# Side-chain swaps in a nanobody designed against tRNA 2-thiouridine synthesizing protein E

The starting design was a 115-residue nanobody (VHH) set against a largely helical face of its target, tRNA 2-thiouridine synthesizing protein E from Paucidesulfovibrio. All structures and binding outcomes described here were predicted by computation, not measured.

Target sequence: MATVEFNGKSFEVDEDGFLQSFDGWNPDWVEYVKEQEGIAEITDDHQKVIEFLQDYYKKNGIAPMVRILSKVTGFKLKQIYELFPSGPGKGACKMAGLPKPTGCV

Starting nanobody: QVQLQESGGGLVQAGGSLRLSCAVSGITVSTSLMYWYRQAPGKQRELVAIIFTRGGTGYADSAKGRFTISRDNTKNTVYLQMDNLKPEDTAVYYCNASANFVTYWGQGTQVTVSS

Structure prediction before any mutation:
Amino acid sequence: MATVEFNGKSFEVDEDGFLQSFDGWNPDWVEYVKEQEGIAEITDDHQKVIEFLQDYYKKNGIAPMVRILSKVTGFKLKQIYELFPSGPGKGACKMAGLPKPTGCV
Amino acid sequence: QVQLQESGGGLVQAGGSLRLSCAVSGITVSTSLMYWYRQAPGKQRELVAIIFTRGGTGYADSAKGRFTISRDNTKNTVYLQMDNLKPEDTAVYYCNASANFVTYWGQGTQVTVSS
Repeated sequence: MATVEFNGKSFEVDEDGFLQSFDGWNPDWVEYVKEQEGIAEITDDHQKVIEFLQDYYKKNGIAPMVRILSKVTGFKLKQIYELFPSGPGKGACKMAGLPKPTGCV
Repeated sequence: QVQLQESGGGLVQAGGSLRLSCAVSGITVSTSLMYWYRQAPGKQRELVAIIFTRGGTGYADSAKGRFTISRDNTKNTVYLQMDNLKPEDTAVYYCNASANFVTYWGQGTQVTVSS
């Protein structure tokens, strides 16, 4: 277990930099991951992905498959990589505060 | 308590239009994820449209270019404008809300498109 300090907030992360628990998520986490990903600005398109991922995770206990994410947001996989350079798992799910996904993202 | 009440369904000829309404109480539509789903007889319930808290929208492929989701925050109401209706659009249409990660369903409104 490790701790990340950003904007006066502390975040508990796993060995791959994912939050240990969604309960540790707040908006400063988005800014932290934005900097790590080299994303210039969090746009409304980024927020669509994050908002849906969080909603799906809280309802189902797991991250959605990429096909479900694409269907709901209207973003194809290529567009998801344009928004989140590390992709739907290491990029989008991490920024949304989901624990490291096992299998389905 | 939270209530979602759909209205505006009915019988319409192919090529026609309907506007569905979802009147919401107990939660605020502008801070909730709002969805329209539909279920045709013998089929699984499927997503039709979503409006995100910041106002962005998403559509199933079957709805793109024909359906428009919108909301009126002063009336706490979500709409689905359905244009160029096809017999394949015949289904019960459901309003769905997610507020603070809790999900709520309406009772549904029937849309029947005759050829």

Residues are numbered sequentially along each chain, not by an antibody scheme. In the binder's CDR1, Leu33 lay against target Glu51 and Asp55, and Tyr35 hydrogen-bonded to Asp55. Framework Leu47 and CDR2 Ile50 rested on target Val72. Also in CDR2, Phe52 met target Lys48, Phe52 and Thr73, Thr53 hydrogen-bonded to Glu51, Arg54 formed a salt bridge with Asp44, and the Thr57 backbone bonded to Lys48. In CDR3, Ser98 hydrogen-bonded to target Asp55 and Lys59, while Phe101 lay against Phe22, Gln54 and Lys58.

Each variant was built on the running best and compared with it. All swaps were in the binder.

## Contacts across the three loops

Variant 1 combined G58N in CDR2 with F101L in CDR3. Gly58 had only grazed target Val72, whereas Phe101 had contacted target Phe22, Gln54 and Lys58. The variant's predicted affinity rose above that of the starting design, making it the running best. Asn58 hydrogen-bonded to the backbone of target Lys71 and Val72 and packed against Val72 and Thr73. Leu101 retained only Lys58, and binder Leu33 gained contact with target Phe52. The new amide's grip on the backbone may have outweighed the lost ring, although the swaps were not separated here.

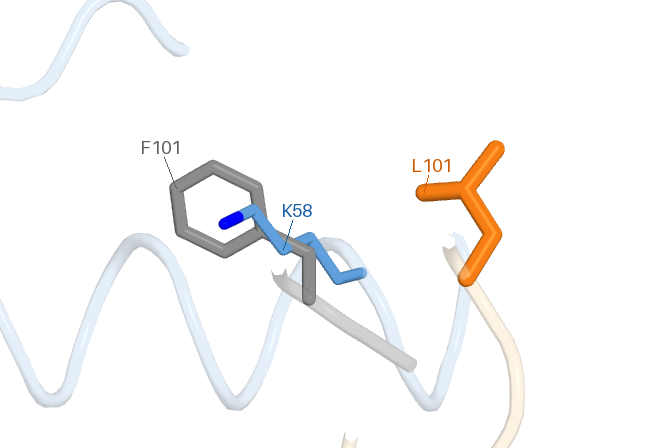
F101L near target Lys58, with the old binder laid onto the new pose, the old side chain in gray, the new one in orange and target residues in blue. Here and below, any dashes link polar atoms that lie close in one sampled model; a bond that most other predictions lack is treated as absent in the text.

Variant 2 paired L33I with F52N. Binder Leu33 had touched target Glu51, Phe52 and Asp55, and binder Phe52 had touched Lys48 and Thr73. With these swaps introduced, the prediction was for much looser binding. No reliable bound arrangement emerged. Replacing a broad ring with a small amide probably removed useful nonpolar surface, but the reshaped side chain at 33 may have contributed.

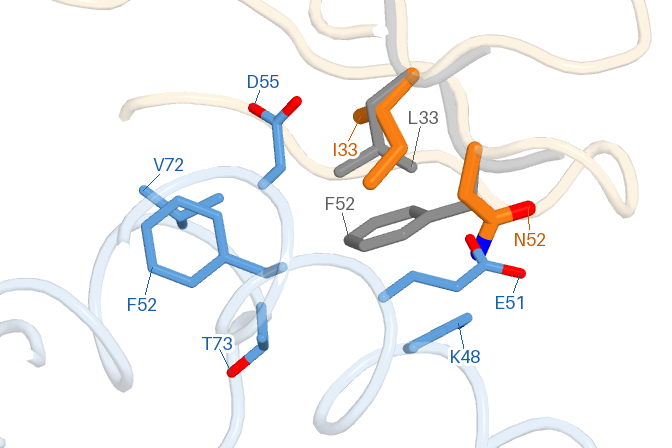
F52N and L33I laid onto the earlier design's pose, with target Lys48, Glu51, Phe52, Asp55, Val72 and Thr73.

Variant 3 carried R54Y alone, replacing the CDR2 arginine that paired with target Asp44 and leaned on Gln47. Binding was expected to be far weaker than the running best's. The nanobody could not be placed with confidence. Tyrosine has neither arginine's positive charge nor its flexible reach, so loss of the salt bridge was a likely cause.

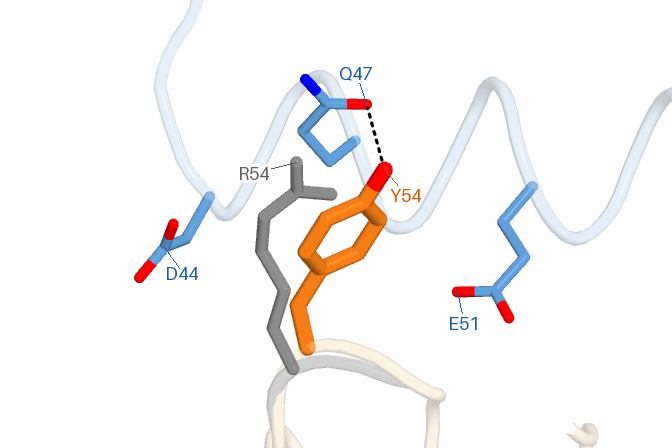
R54Y near target Asp44, Gln47 and Glu51.

Variant 4 made two CDR3 swaps, S98T and V102R. In the running best, Ser98 lay against target Lys59, and Val102 had no consistent partner. The predicted affinity conferred by the pair exceeded that of the running best, and both were carried forward. Thr98 still met Lys59, and Arg102 found no lasting contact. Binder Tyr35 and Asn58 lost packing against target Asp55 and Val72, respectively, and binder Asn96 lost a hydrogen bond to Lys59. These contacts did not explain the gain, which could not be assigned to either swap.

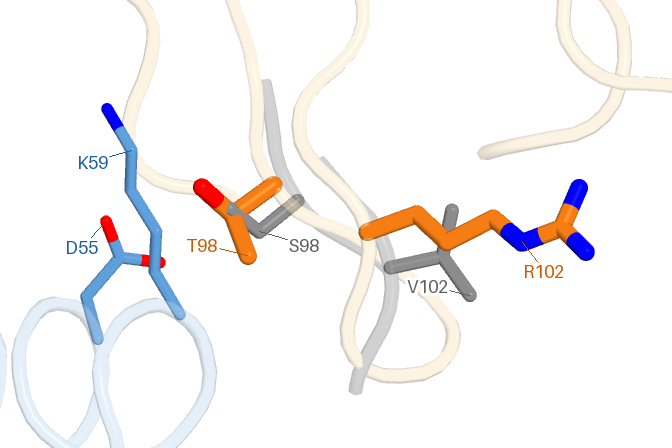
S98T and V102R, with target Asp55 and Lys59.

Variant 5 restored two starting residues through N58G and T98S. Asn58 had bonded to the backbone of target Lys71 and Val72 and touched Thr73, while Thr98 had rested on Lys59. Carrying both swaps, the binder was predicted to attach much less firmly. Its position on the target became uncertain. Glycine has no side chain to make the backbone bonds, which offered a plausible reason, though the change at 98 could also have mattered.

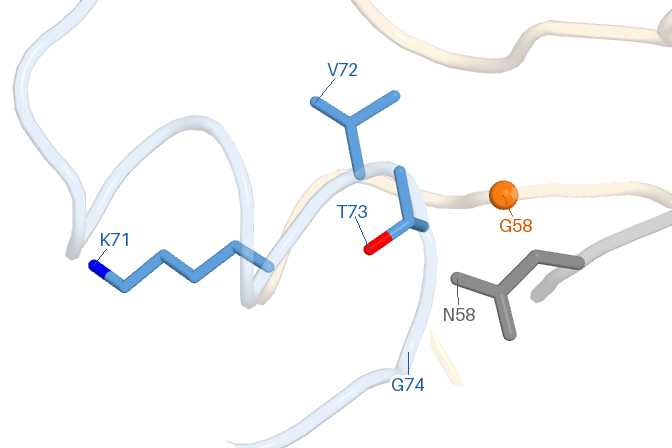
N58G beside target Lys71, Val72, Thr73 and Gly74.

Variant 6 combined Y35N and R54V. Tyr35 had hydrogen-bonded to target Asp55, and Arg54 had engaged Asp44 and Gln47. Modelled engagement of the target waned sharply. Asn35 only brushed Asp55 and Lys59, and Val54 touched Asp44 and Lys48 but could form no salt bridge. Binder Tyr37 and Asn96 gained hydrogen bonds to Lys59, while binder Leu33, Phe52 and Asn58 each lost packing. Both replacements were shorter than the originals, and the new bonds apparently could not make up for weakened links to the target's aspartates.

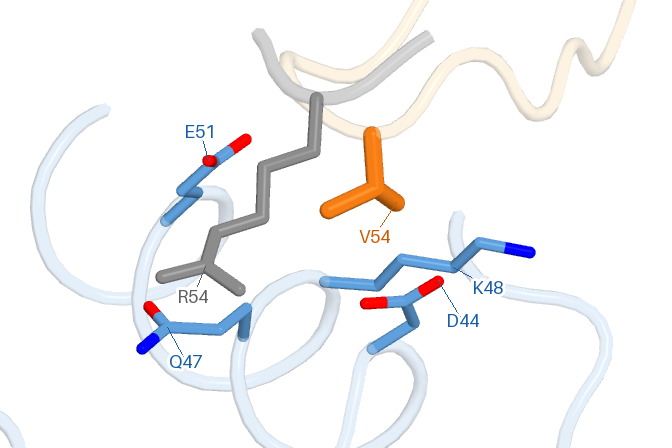
R54V among target Asp44, Gln47, Lys48 and Glu51.

## CDR2 and neighbouring contacts

Variant 7 joined N58A to the CDR3 swap T103S. Asn58 had held the backbone of target Lys71 and Val72, and Thr103 had lain against Lys59. The variant's predicted affinity sank far below the running best's. Ala58 scarcely reached Val72 and Thr73, and Ser103 scarcely reached Lys59. The Arg54 salt bridge to target Asp44 disappeared, and binder Phe52 left Thr73 and gained Glu51. New hydrogen bonds from binder Thr57 to Lys48 and Thr98 to Asp55 did not compensate. CDR2 may have shifted without its amide anchor, although T103S was not tested alone.

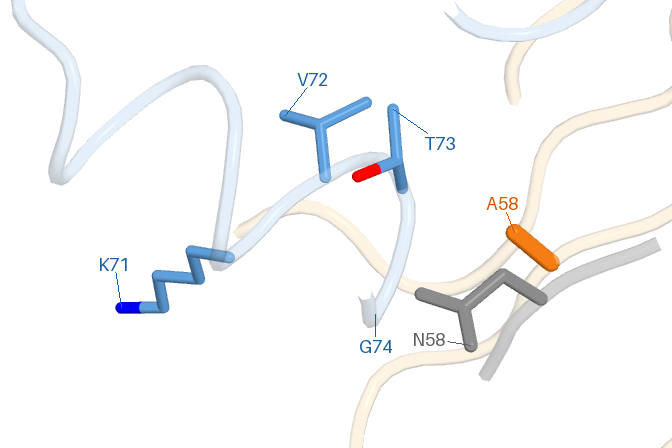
N58A with target Lys71, Val72, Thr73 and Gly74.

Variant 8 was T53N. Thr53 had packed against target Glu51 and hydrogen-bonded to it through both backbone and side chain. Introducing asparagine gave much looser predicted binding. The backbone bond and packing survived, but the side-chain bond did not. Although asparagine can donate hydrogen bonds, its amide probably could not take the position of threonine's hydroxyl.

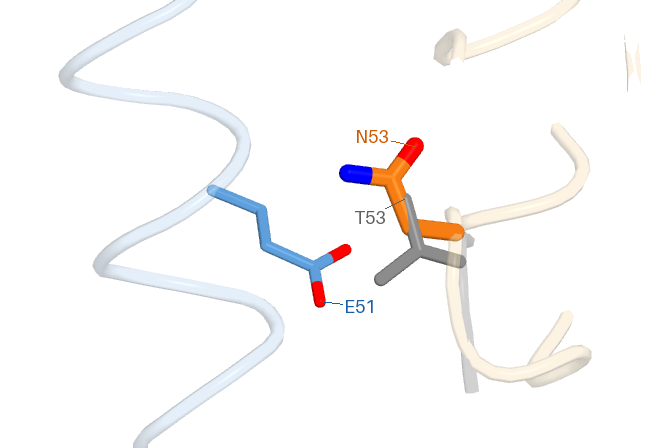
T53N beside target Glu51.

Variant 9 combined F52Y and R54W. Binder Phe52 had lain against target Lys48 and Thr73, and Arg54 had paired with Asp44 and touched Gln47. For this variant, expected binding was far weaker than the running best's. No dependable docking was found. Tryptophan, like the earlier replacements at 54, removed the positive charge. That alone might have sufficed, so the effect of the added hydroxyl at 52 remained unknown.

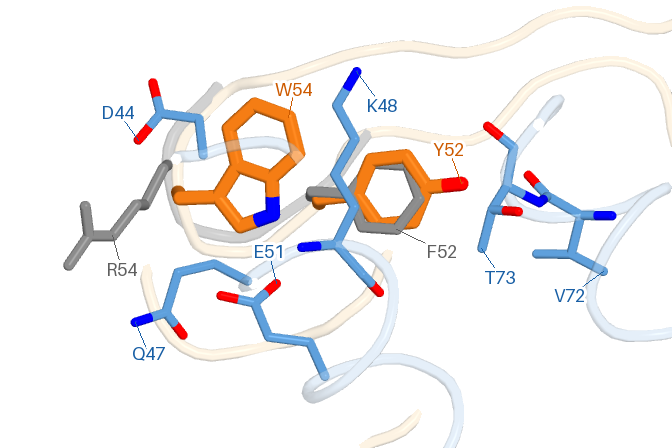
F52Y and R54W laid onto the earlier design's pose, with target Asp44, Gln47, Lys48, Glu51, Val72 and Thr73.

Variant 10 carried T53I and T57A. Thr53 had hydrogen-bonded to target Glu51, whereas Thr57 had only skimmed Lys48. The predicted affinity conferred by these swaps trailed that of the running best. Ile53 kept the backbone bond and packing but had no hydroxyl to offer Glu51, and Ala57 remained marginal. The missing bond was the likeliest cause. The setback was smaller than with asparagine, perhaps because isoleucine shares threonine's branching next to the backbone, though T57A complicated the comparison.

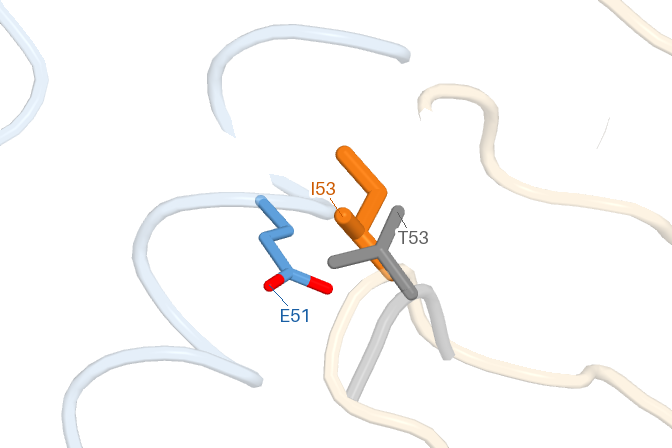
T53I beside target Glu51.

Variant 11 was I50W, at a CDR2 position that made only light contact with target Val72 in the running best. Carrying tryptophan, the binder was expected to attach far less firmly. The complex had no well-defined arrangement. Light contact need not mean spare room, and the bulky indole may have crowded Val72 or adjacent binder side chains.

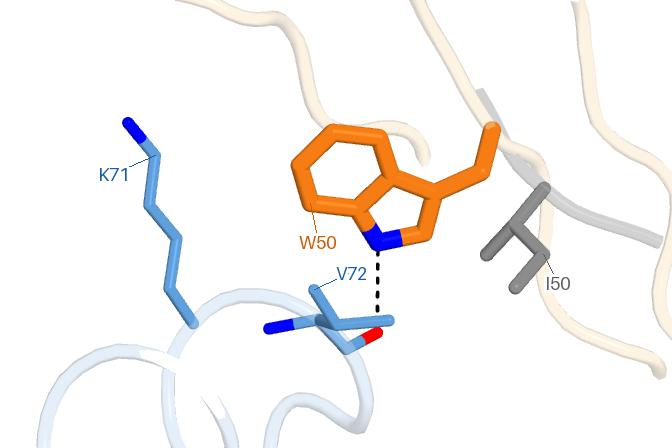
I50W near target Lys71 and Val72.

## The two ends of the site

Variant 12 was L101F, restoring the starting residue where Leu101 had touched only target Lys58. Predicted engagement of the target intensified, and this became the running best. Phe101 reached target Phe22 as well as Lys58, and binder Thr98 also gained contact with Lys58. The ring probably suited a surface formed by another aromatic ring and lysine's hydrocarbon stem. This suggested that the gain in variant 1 had come from G58N, despite F101L.

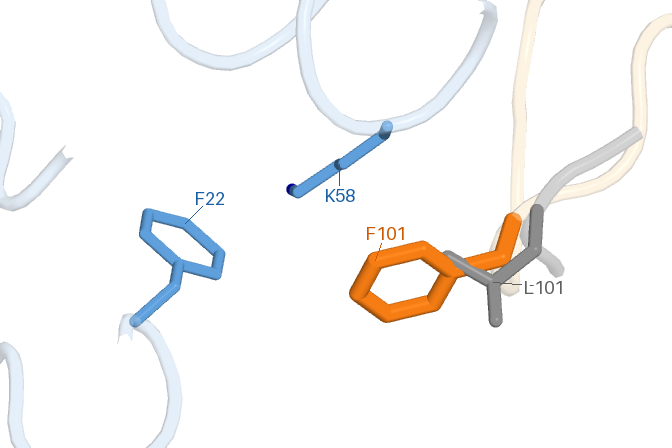
L101F with target Phe22 and Lys58.

Variant 13 tested N58A alone, removing the amide that bonded to the backbone of target Lys71 and Val72 and rested on Thr73. Its predicted affinity fell far below the running best's. Ala58 just grazed Val72. The binder's Thr57 backbone gained a bond to target Lys48, but binder Leu33 lost target Phe52 and binder Phe52 lost Thr73. Backbone groups near the end of a helix often lack partners within it, and Asn58 probably supplied one here while steadying the packing nearby.

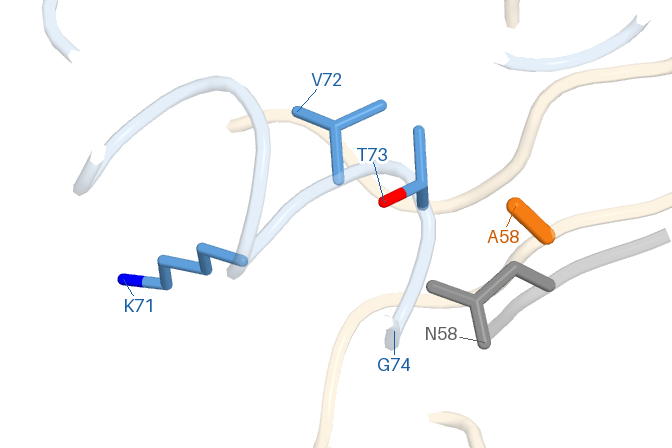
N58A alongside target Lys71, Val72, Thr73 and Gly74.

## The centre of the site, around target Glu51

Variant 14 paired the CDR1 swaps L33N and Y35L. Leu33 had covered target Glu51, Phe52 and Asp55, and Tyr35 had hydrogen-bonded to Asp55. With both introduced, predicted binding was much looser. No trustworthy pose was obtained. The pair made a nonpolar contact polar and removed a hydrogen-bond donor, and either could have been responsible.

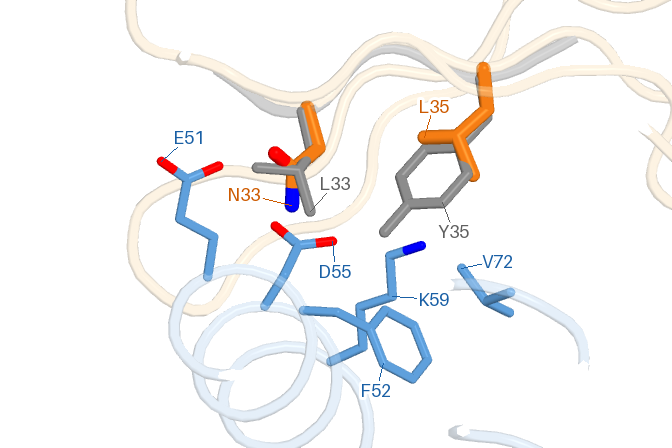
L33N and Y35L laid onto the earlier design's pose, with target Glu51, Phe52, Asp55, Lys59 and Val72.

Variant 15 was T53D, replacing the threonine whose hydroxyl and backbone both bonded to target Glu51. Expected binding was far weaker than the running best's. Unlike the other variants at 53, this one could not be reliably positioned. Aspartate removed the hydroxyl and would also have set a negative charge beside glutamate, so repulsion probably compounded the loss.

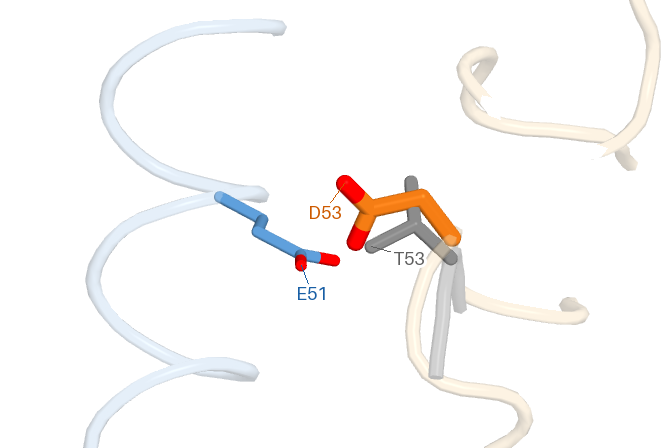
T53D laid onto the earlier design's pose, next to target Glu51.

Variant 16 combined F52I and F101L. Binder Phe52 had contacted target Lys48 and Thr73, and Phe101 had contacted Phe22 and Lys58. The predicted affinity conferred by the pair trailed the running best's by a wide margin. The binding mode was left unresolved. Earlier designs had docked with Leu101, which suggested that losing the ring at 52 mattered and that hydrophobicity alone was not enough there.

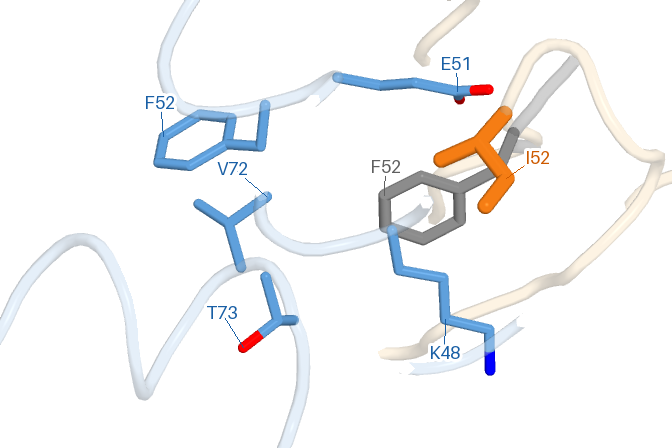
F52I laid onto the earlier design's pose, with target Lys48, Glu51, Phe52, Val72 and Thr73.

Variant 17 carried L33R and F52S. Leu33 had lain across target Glu51, Phe52 and Asp55, and binder Phe52 against Lys48 and Thr73. With these swaps, the binder was predicted to attach much less firmly. No convincing complex emerged. Arginine might in principle pair with the nearby acids, but any such benefit apparently failed to offset the removal of both hydrophobic side chains.

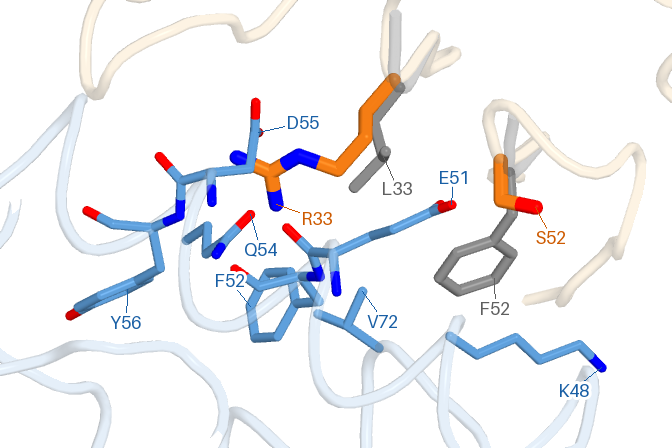
L33R and F52S laid onto the earlier design's pose, with target residues including Lys48, Glu51, Phe52, Asp55 and Val72.

Variant 18 tested L33I alone, at the leucine that touched target Glu51, Phe52 and Asp55. Modelled engagement of the target waned. Ile33 kept the same partners, while binder Phe52 gained contact with target Val72 and binder Leu47 lost it. Moving the branch point may have slightly reseated the binder, though the contacts did not clearly explain the decline. Because it was milder than in variant 2, F52N had probably added to that earlier loss.

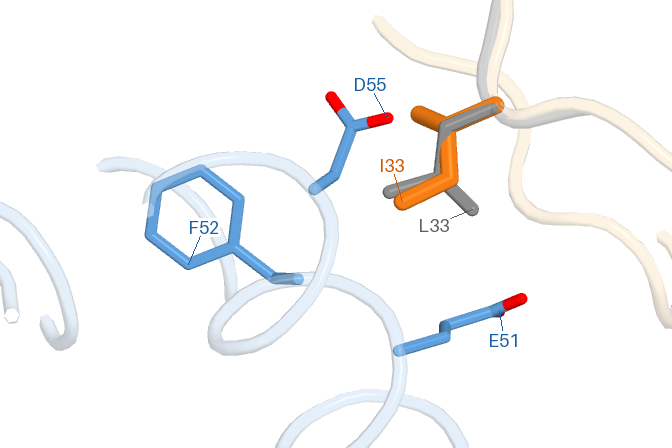
L33I against target Glu51, Phe52 and Asp55.

## What the target wants from a binder

The best design overall was variant 12, which differed from the start by G58N, S98T and V102R. It was predicted to bind far better than the starting design, with a confidently modelled interface.

Final nanobody: QVQLQESGGGLVQAGGSLRLSCAVSGITVSTSLMYWYRQAPGKQRELVAIIFTRGGTNYADSAKGRFTISRDNTKNTVYLQMDNLKPEDTAVYYCNATANFRTYWGQGTQVTVSS

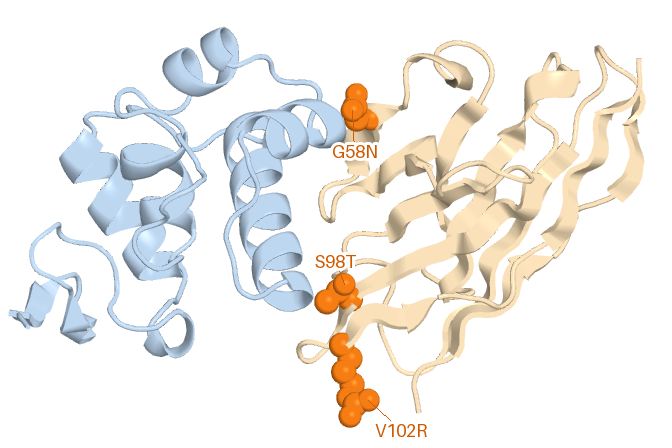
The whole final complex, with the target in pale blue, the binder in pale orange and the side chains that differ from the start as orange spheres.

The predictions favored a CDR2 held by specific polar contacts: positively charged Arg54 for target Asp44, the Thr53 hydroxyl for Glu51, and the Asn58 amide for the backbone of Lys71 and Val72. Single swaps supported each of these. They also favored nonpolar side chains of the right shape, with leucine at 33 over target Phe52, modestly sized isoleucine at 50 beside Val72, and phenylalanine at 101 against Phe22 and Lys58.

Binder Phe52, against target Lys48 and Thr73, and Tyr35, bonded to Asp55, appeared worth keeping, although they were changed only alongside other residues. Thr98 and Arg102 were favored as a pair, for reasons that remained unclear.

The predictions argued against an acid facing target Glu51, a neutral residue at binder position 54, a side chain too short to bond at 58, and a bulky ring at 50. Even conservative swaps such as L33I and T53N lowered predicted binding, suggesting that this surface asks for precise geometry as well as suitable chemistry.